Target, an NTF2-related export protein from Brachionus: MTDKLTVDQGREIGNAFVQAYYNIFDNGPRENLSNFYVPDSETSQMSFEGNLVKGQQAIVEKLRNLSFQKVTRMITAVDTQTTVENGIMIYVIGRLQTDSDPAHSFTQSFYLRNSNNTWFILNESFRLLVHNI

Starting design, an 88-residue minibinder: SNPRAARLFKLLKRLAKGNFFREALLDVIANKYANILEKASSGEASEEEIEEEYRKLIKQMKRYIRLILRLNRRSGGDDDDDFDDFDL

The two are predicted to dock like this:
């Protein structure tokens, strides 16, 4: 990618990414998310409820071992920013329900970089907002 | 059925082949398209509701196709405004 991303391009890519990611995450199988992560042992990093996991295979293993199967999701907002290195920062706020459990608010962030005409997650964080009022 | 949606879906399928990110976008579209077809076949939705669903799907497919084509234009020399050619 030789040109700097515009704000509109970053927003369009970010929105498309979020739809693609959650389509696979929510409906499974979650190991199909593997191609979103850089194929090595340490470049991609995921903080899941505060626990840091590094590398494509470890991240996919974490996702595969989550105890719930289906997610019903309602997205409230998706905010994007482009970076000076042509990366895309994405912040998602919404609600989700896993299987038959009560619904919870969540936040999730992604940092994307382009390599070989595809977008990879370098950094990701996820939190359920389970704190009462 | 919607002939314009079918033509755009075929184009998106061709553009997505061999690229994981694009194929993931295609899967988003495919799931939405299948839901529209199910609603239409069930008779639970009105003809106007089905047409509105197709309009939204077509708009989303156009956004994805435009996104894919802009990323391909970085090669130089082949720059043109083909996005509007896919309205038909």
């Amino acid at each position: 990618m030789t040109d700097k991303l515009t704000v509109d391009q970053g927003r369009e890519i970010g929105n498309a990414f979020v739809q693609a990611y959650y389509n696979i995450f929510d409906n499974g199988p979650r190991e199909n998310l593997s191609n979103f992560y850089v194929p090595d042992s340490e470049t991609s990093q995921m903080s899941f409820e505060g626990n840091l996991v590094k590398g494509q295979q470890a991240i996919v293993e974490k996702l595969r071992n989550l105890s719930f199967q289906k997610v019903t999701r309602m997205i409230t907002a998706v905010d994007t920013q482009t970076t000076v290195e042509n990366g895309i920062m994405i912040y998602v706020i919404g609600r989700l329900q896993t299987d038959s459990d009560p619904a919870h608010s969540f936040t999730q962030s992604f940092y994307l970089r382009n390599s070989n005409n595809t977008w990879f997650i370098l950094n990701e964080s996820f939190r359920l907002l389970v704190h009462n009022i | 059925s919607n002939p314009r949606a079918a033509r755009l879906f075929k184009l998106l399928k061709r553009l997505a082949k061999g690229n994981f990110f694009r194929e993931a976008l295609l899967d988003v579209i495919a799931n939405k398209y299948a839901n529209i077809l199910e609603k239409a076949s069930s008779g639970e939705a009105s003809e106007e509701e089905i047409e509105e669903e197709y309009r939204k799907l077509i708009k989303q497919m156009k956004r994805y196709i435009r996104l894919i084509l802009r990323l391909n234009r970085r090669s130089g020399g082949d720059d043109d405004d083909d996005f509007d050619d896919f309205d038909l």

The site is largely helical. The target presents nonpolar Ile13, Ala16, Phe17, Ala20 and Phe36 alongside polar Gln9, Glu12, Gln19 and Asn23, with Trp119 on a strand and Asn117 in a loop. The binder faces it mainly with helices 2 and 3.

All structures and outcomes here are computed, with no laboratory measurement behind them. Each candidate is compared with the parent sequence, the best design so far.

## Candidate 1

Problem: Binder Leu25, in helix 2, rests against target Ala16. Is the leucine 25 to phenylalanine variant predicted to be the better binder?

Solution: No, it is predicted comparable and is not kept. The ring reaches target Gln19 as well as Ala16, and binder Phe21 gains contact with that alanine, but binder Tyr64 loses its hydrogen bond to the glutamine. These changes may cancel.

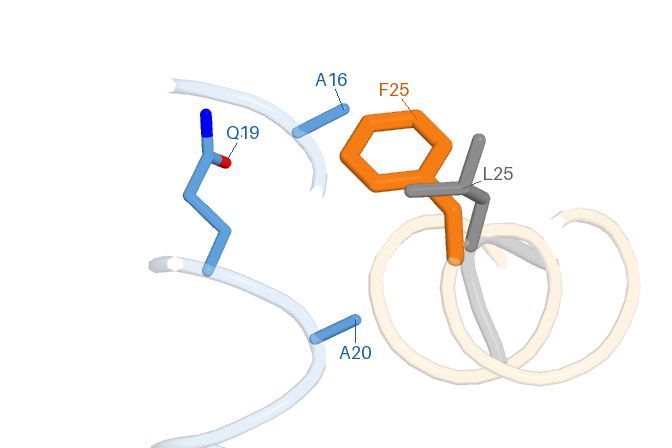
Leucine 25 to phenylalanine beside target Ala16, Gln19 and Ala20, with the old side chain gray, the new one orange and target residues blue. In every panel, a dashed line is a polar contact in that particular model; the text follows the consensus of the predictions, so the two can differ.

## Candidate 2

Problem: Binder Asn19, in a loop, hydrogen-bonds to the backbone of target Asn117. Should asparagine 19 to threonine be avoided?

Solution: Yes, predicted binding drops, and the binder cannot be placed reliably. Threonine's shorter, branched side chain probably cannot reproduce the amide's bond.

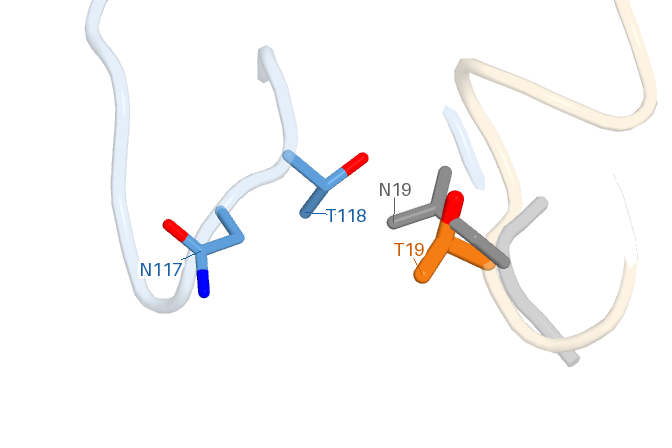
Asparagine 19 to threonine, overlaid on the parent's pose, near target Asn117 and Thr118.

## Candidate 3

Problem: Binder Phe21, in helix 2, lies against target Phe17 and Trp119. Binder Tyr64, in helix 3, contacts target Ala16 and hydrogen-bonds to Gln19. Is phenylalanine 21 to arginine, with tyrosine 64 to phenylalanine, a favourable change?

Solution: No, it is predicted unfavourable, with no dependable pose. A charge among the target's aromatic rings is a plausible cause, though the substitutions are not separated.

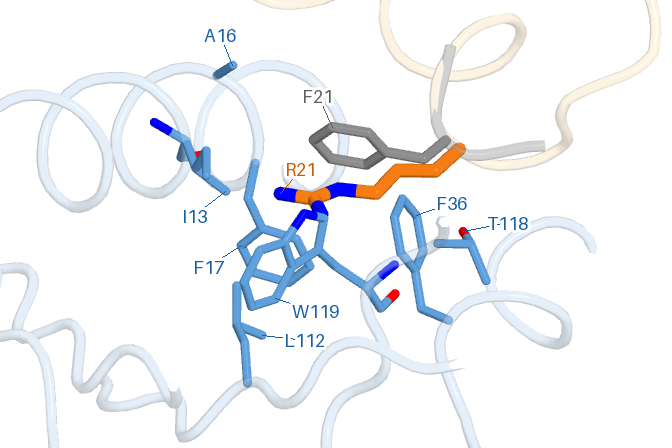
Phenylalanine 21 to arginine, overlaid on the parent's pose, near target Ile13, Phe17, Phe36 and Trp119.

## Candidate 4

Problem: In binder helix 2, Phe20 meets target Asn35 and Phe36, while Ala24 grazes target Ala20, Ile24 and Phe36. Do phenylalanine 20 to tyrosine and alanine 24 to threonine give the target a stronger partner?

Solution: No, a weaker one is predicted, its placement uncertain. Both add bulk and a hydroxyl near nonpolar surface, so either could be responsible.

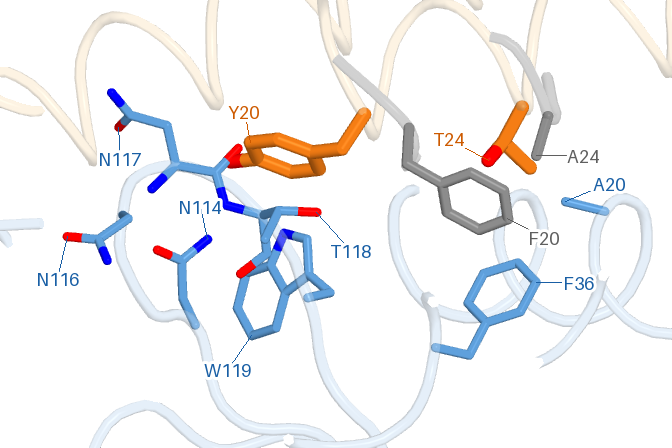
Phenylalanine 20 to tyrosine and alanine 24 to threonine, overlaid on the parent's pose, near target Ala20, Phe36 and Trp119.

## Candidate 5

Problem: Binder Asn31, in helix 2, hydrogen-bonds to target Asn23. Is the asparagine 31 to serine variant predicted to bind better?

Solution: No, it is predicted comparable, and the parent sequence stands. Serine makes no lasting target contact, which suggests the bond is dispensable, perhaps because water can replace it.

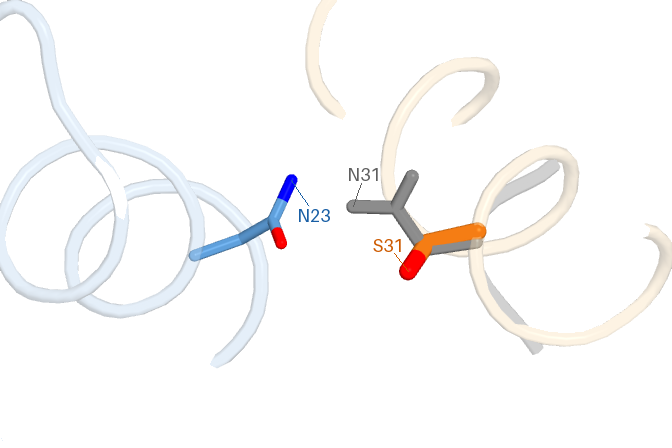
Asparagine 31 to serine beside target Asn23.

## Candidate 6

Problem: Binder Leu25 covers target Ala16. Should leucine 25 to alanine be avoided?

Solution: Yes, modelled binding falls, and no trustworthy pose emerges. A lone methyl group probably leaves a gap opposite the equally small target alanine.

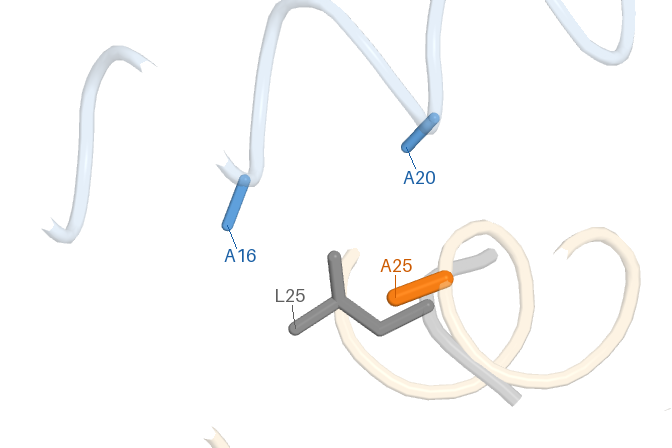
Leucine 25 to alanine, overlaid on the parent's pose, near target Ala16 and Ala20.

## Candidate 7

Problem: Binder Val28, in helix 2, sits against target Gln19 and Asn23. Is valine 28 to glutamate favourable for binding?

Solution: No, the prediction is unfavourable and the pose unresolved. Although these neighbours are polar, close packing against them may strip water from a carboxylate without offering an opposite charge.

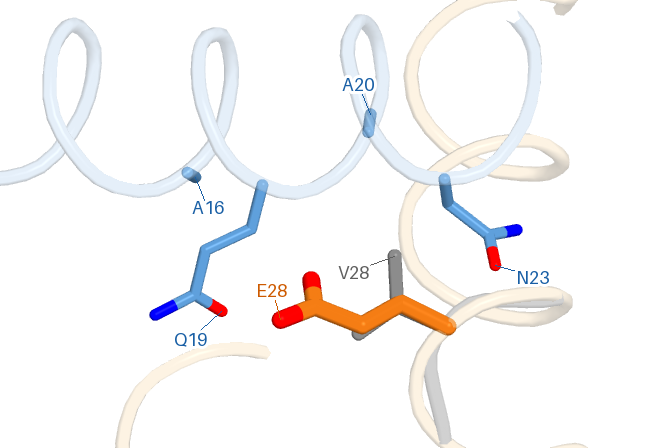
Valine 28 to glutamate, overlaid on the parent's pose, near target Gln19, Ala20 and Asn23.

## Candidate 8

Problem: In binder helix 3, Tyr64 touches target Ala16 and bonds to target Gln19, while Ser75 has no consistent contact. Do tyrosine 64 to phenylalanine and serine 75 to aspartate make a stronger partner?

Solution: Yes, a stronger partner is predicted, and both enter the parent sequence. Phe64 keeps the packing but gives up the hydrogen bond, and Asp75 finds no regular partner. The contacts do not explain the gain, and neither substitution can take sole credit.

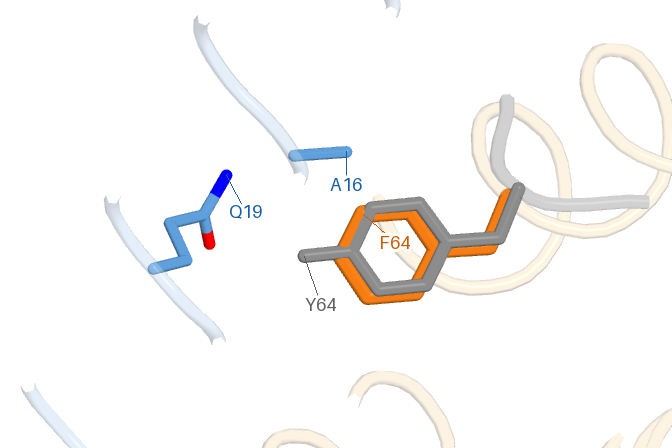
Tyrosine 64 to phenylalanine beside target Ala16 and Gln19.

## Candidate 9

Problem: Binder Lys59, in helix 3, makes no sustained target contact. Is the lysine 59 to glutamate variant predicted to bind better?

Solution: No, it is predicted comparable and is set aside. Glutamate also stays clear of the target, which probably explains why reversing the charge matters little.

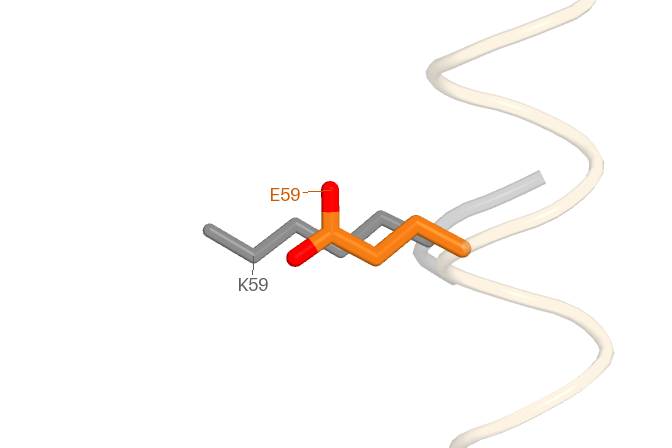
Lysine 59 to glutamate, with no target residue close enough to draw.

## Candidate 10

Problem: Binder Leu71, in helix 3, leans on target Ile13, while binder Gly76, in the following loop, has no stable contact. Should leucine 71 to lysine with glycine 76 to leucine be avoided?

Solution: Yes, binding is expected to drop, and the arrangement becomes uncertain. Lysine may spoil a nonpolar contact, or the loop may need glycine's flexibility.

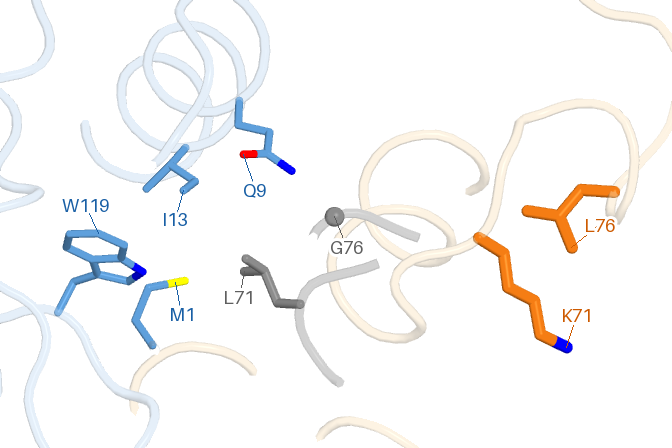
Leucine 71 to lysine and glycine 76 to leucine, overlaid on the parent's pose, near target Met1, Gln9, Ile13 and Trp119.

## Candidate 11

Problem: In binder helix 2, Arg22 brushes target Asn117 and Leu25 meets target Ala16. Is arginine 22 to phenylalanine, with leucine 25 to phenylalanine, favourable?

Solution: Yes, the pair is predicted favourable and is carried forward. Phe22 still only brushes target Asn117, while Phe25 spans target Ala16 and Gln19. Elsewhere in the binder, Phe21 reaches target Ile13, Lys32 hydrogen-bonds to target Gln19, Arg63 forms a salt bridge with target Glu12, and Phe64 leaves target Ala16. Since Phe25 alone is neutral in the starting design, Phe22 may contribute more, but it is not tested alone.

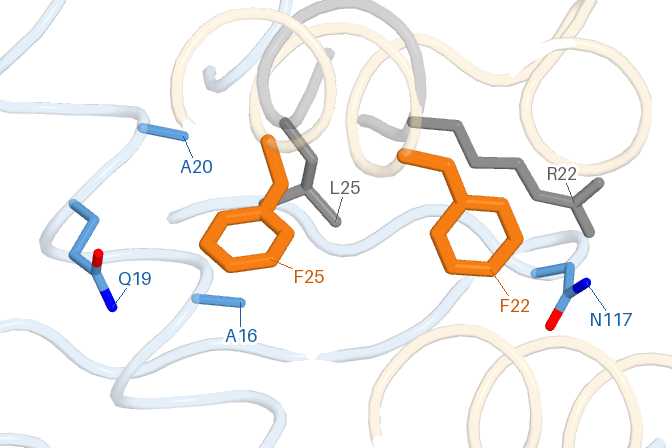
Leucine 25 to phenylalanine and arginine 22 to phenylalanine near target Ala16, Gln19, Ala20 and Asn117.

## Candidate 12

Problem: Binder Phe25 lies across target Ala16 and Gln19. Does phenylalanine 25 to tryptophan give the target a stronger partner?

Solution: No, a far weaker one is predicted. Tryptophan touches the same residues, but binder Phe21 loses target Ala16 and binder Lys32 loses its bond to target Gln19. The larger ring may wedge its neighbours away.

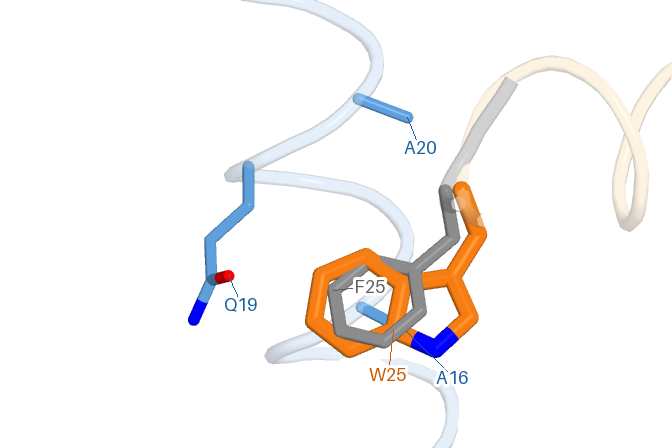
Phenylalanine 25 to tryptophan beside target Ala16, Gln19 and Ala20.

## Candidate 13

Problem: Binder Gln60, in helix 3, now only skims target Gln19. Is the glutamine 60 to histidine variant predicted to be the better binder?

Solution: No, it is predicted worse. Histidine skims the same residue and binder Phe64 regains target Ala16, but binder Lys32 no longer bonds to target Gln19. The ring may disturb the polar contacts there.

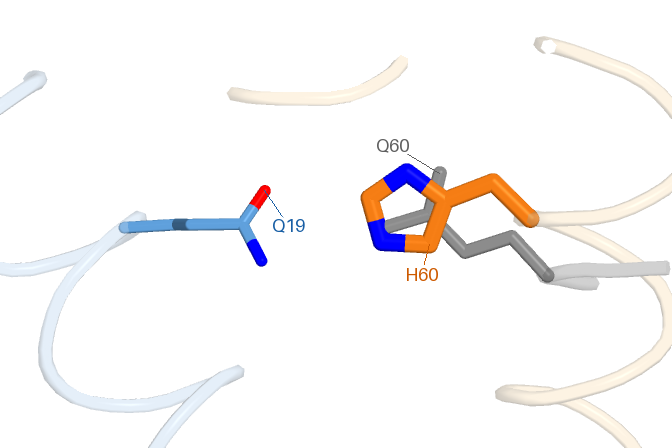
Glutamine 60 to histidine beside target Gln19.

## Candidate 14

Problem: Binder Val28 fits against target Gln19 and Asn23. Should valine 28 to threonine be avoided?

Solution: Yes, predicted binding drops sharply, leaving no reliable pose. Threonine has nearly valine's shape but trades a methyl for a hydroxyl. Together with the glutamate result, this suggests the position needs to be nonpolar.

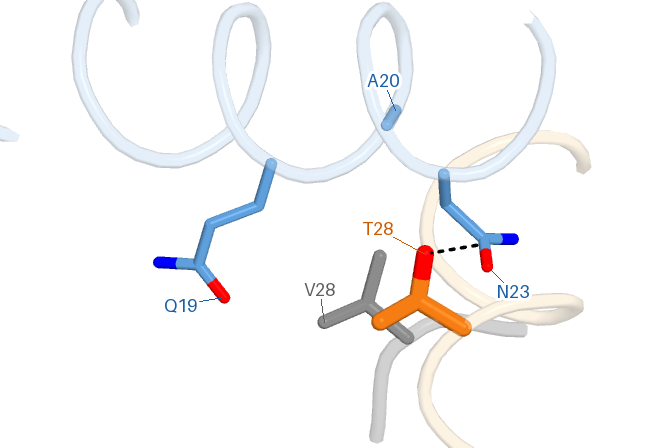
Valine 28 to threonine near target Gln19, Ala20 and Asn23.

## Candidate 15

Problem: Binder Arg70, in helix 3, makes glancing contact with target Gln9. Is arginine 70 to glutamate a favourable change?

Solution: Yes, it is predicted favourable and joins the parent sequence. Glu70 hydrogen-bonds to target Gln9. A carboxylate is a good acceptor for glutamine's amide, which likely accounts for the gain.

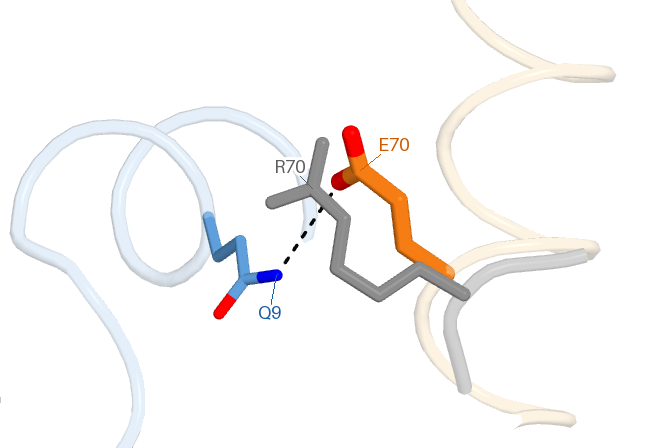
Arginine 70 to glutamate beside target Gln9.

## Candidate 16

Problem: Binder Gln60 lightly touches target Gln19. Does glutamine 60 to leucine make a stronger partner than the parent sequence?

Solution: No, an equivalent one is predicted, so glutamine stays. Leucine has no persistent target contact. Histidine's penalty therefore seems to come from its own ring more than from losing glutamine.

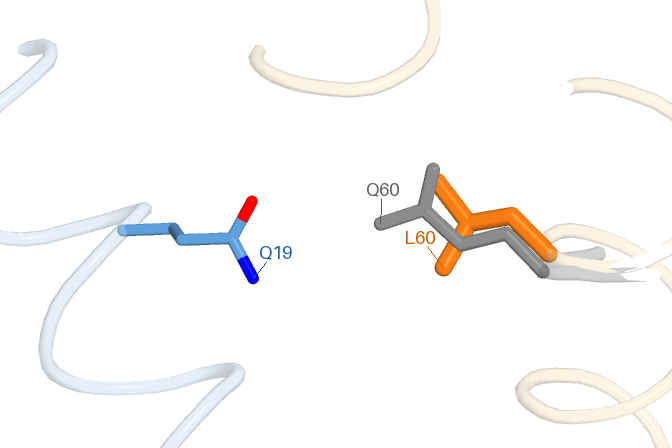
Glutamine 60 to leucine near target Gln19.

## Candidate 17

Problem: Binder Asn19 bonds to the backbone of target Asn117, and binder Gln60 grazes target Gln19. Is asparagine 19 to leucine, with glutamine 60 to serine, predicted to bind better?

Solution: No, it is predicted far worse, with no settled placement. Leucine's side chain cannot hydrogen-bond, and threonine also fares poorly at binder position 19, making that the likelier cause. A contribution from Ser60 is not excluded.

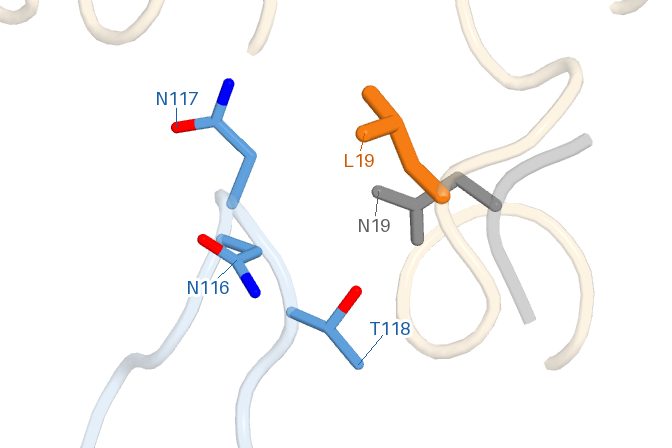
Asparagine 19 to leucine near target Asn116, Asn117 and Thr118.

## Candidate 18

Problem: Binder Arg74, in helix 3, just reaches target Thr2. Should arginine 74 to alanine be avoided?

Solution: Not necessarily; it is predicted neutral, though not adopted. Alanine grazes target Thr2 and Asp3. Such light contacts with the end of a chain probably contribute little.

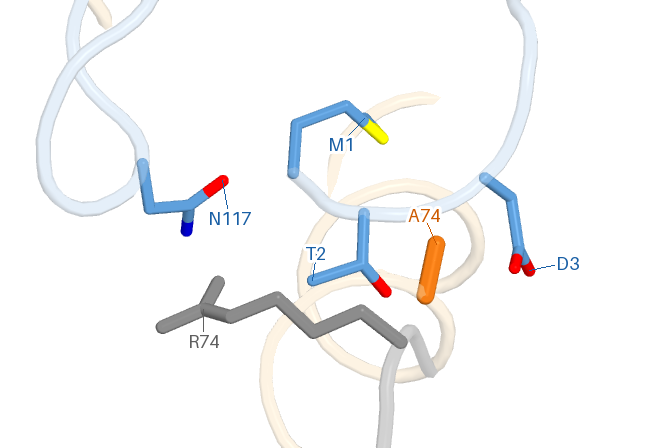
Arginine 74 to alanine near target Met1, Thr2, Asp3 and Asn117.

## Candidate 19

Problem: Binder Phe25 contacts target Ala16 and Gln19. Is phenylalanine 25 to leucine, restoring the starting residue, favourable?

Solution: Yes, it is predicted favourable and is kept. Leu25 rests on target Ala16, which binder Phe64 regains, while binder Phe21 loses target Ile13. Leucine may fill the space that alanine leaves while giving its neighbours more room than a ring does. Its advantage seems to depend on context, since leucine and phenylalanine are comparable in the starting design.

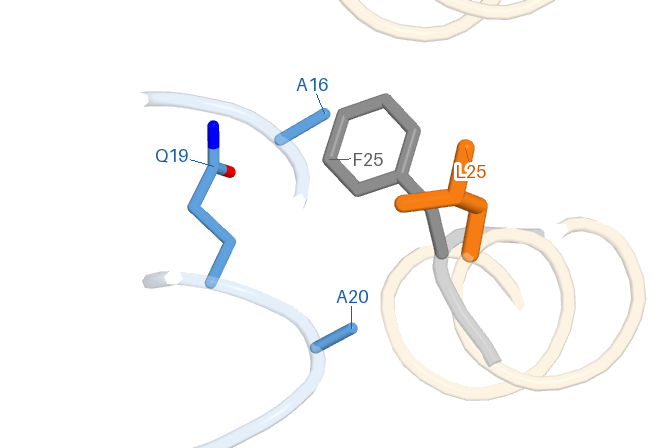
Phenylalanine 25 to leucine beside target Ala16, Gln19 and Ala20.

## The resulting design

Candidate 19 is the best overall and is predicted to bind far better than the start: SNPRAARLFKLLKRLAKGNFFFEALLDVIANKYANILEKASSGEASEEEIEEEYRKLIKQMKRFIRLILELNRRDGGDDDDDFDDFDL

It carries arginine 22 to phenylalanine, tyrosine 64 to phenylalanine, arginine 70 to glutamate and serine 75 to aspartate.

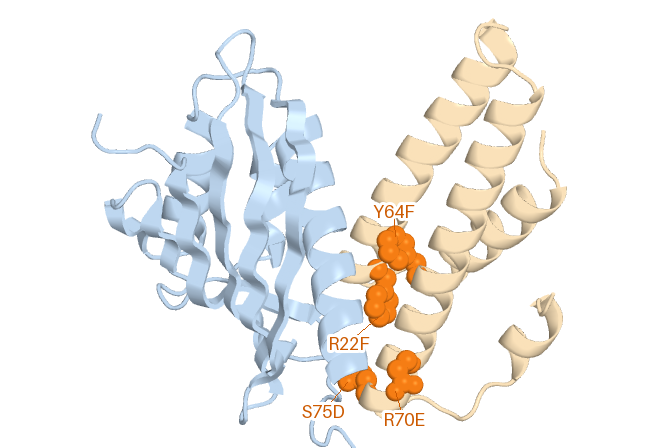
The whole final complex, with the target pale blue, the binder pale orange and side chains that differ from the start as orange spheres.

## What this target wants

The predictions favour a closely fitted nonpolar face on binder helix 2: Phe20 against target Asn35 and Phe36, Phe21 against target Phe17 and Trp119, medium-sized Leu25 over target Ala16, and Val28 against target Gln19 and Asn23. Helix 3 extends this face with Phe64, Leu67 and Leu71 over target Ala16 and Ile13.

Among polar binder residues, they favour Asn19, bonding to the backbone of target Asn117, and Glu70, bonding to target Gln9. Binder Arg63 pairs with target Glu12, though its importance is untested. Binder Phe22, Phe64 and Asp75 are worth retaining, but each is supported only as part of a pair. Binder positions 31, 59 and 74 tolerate the substitutions tried.

In the binder, the predictions argue against replacing Asn19, making position 28 polar, putting alanine or tryptophan at 25, or putting histidine at 60. On the weaker evidence of paired substitutions, they also discourage positive charge at 21 or 71 and added hydroxyls at 20 and 24.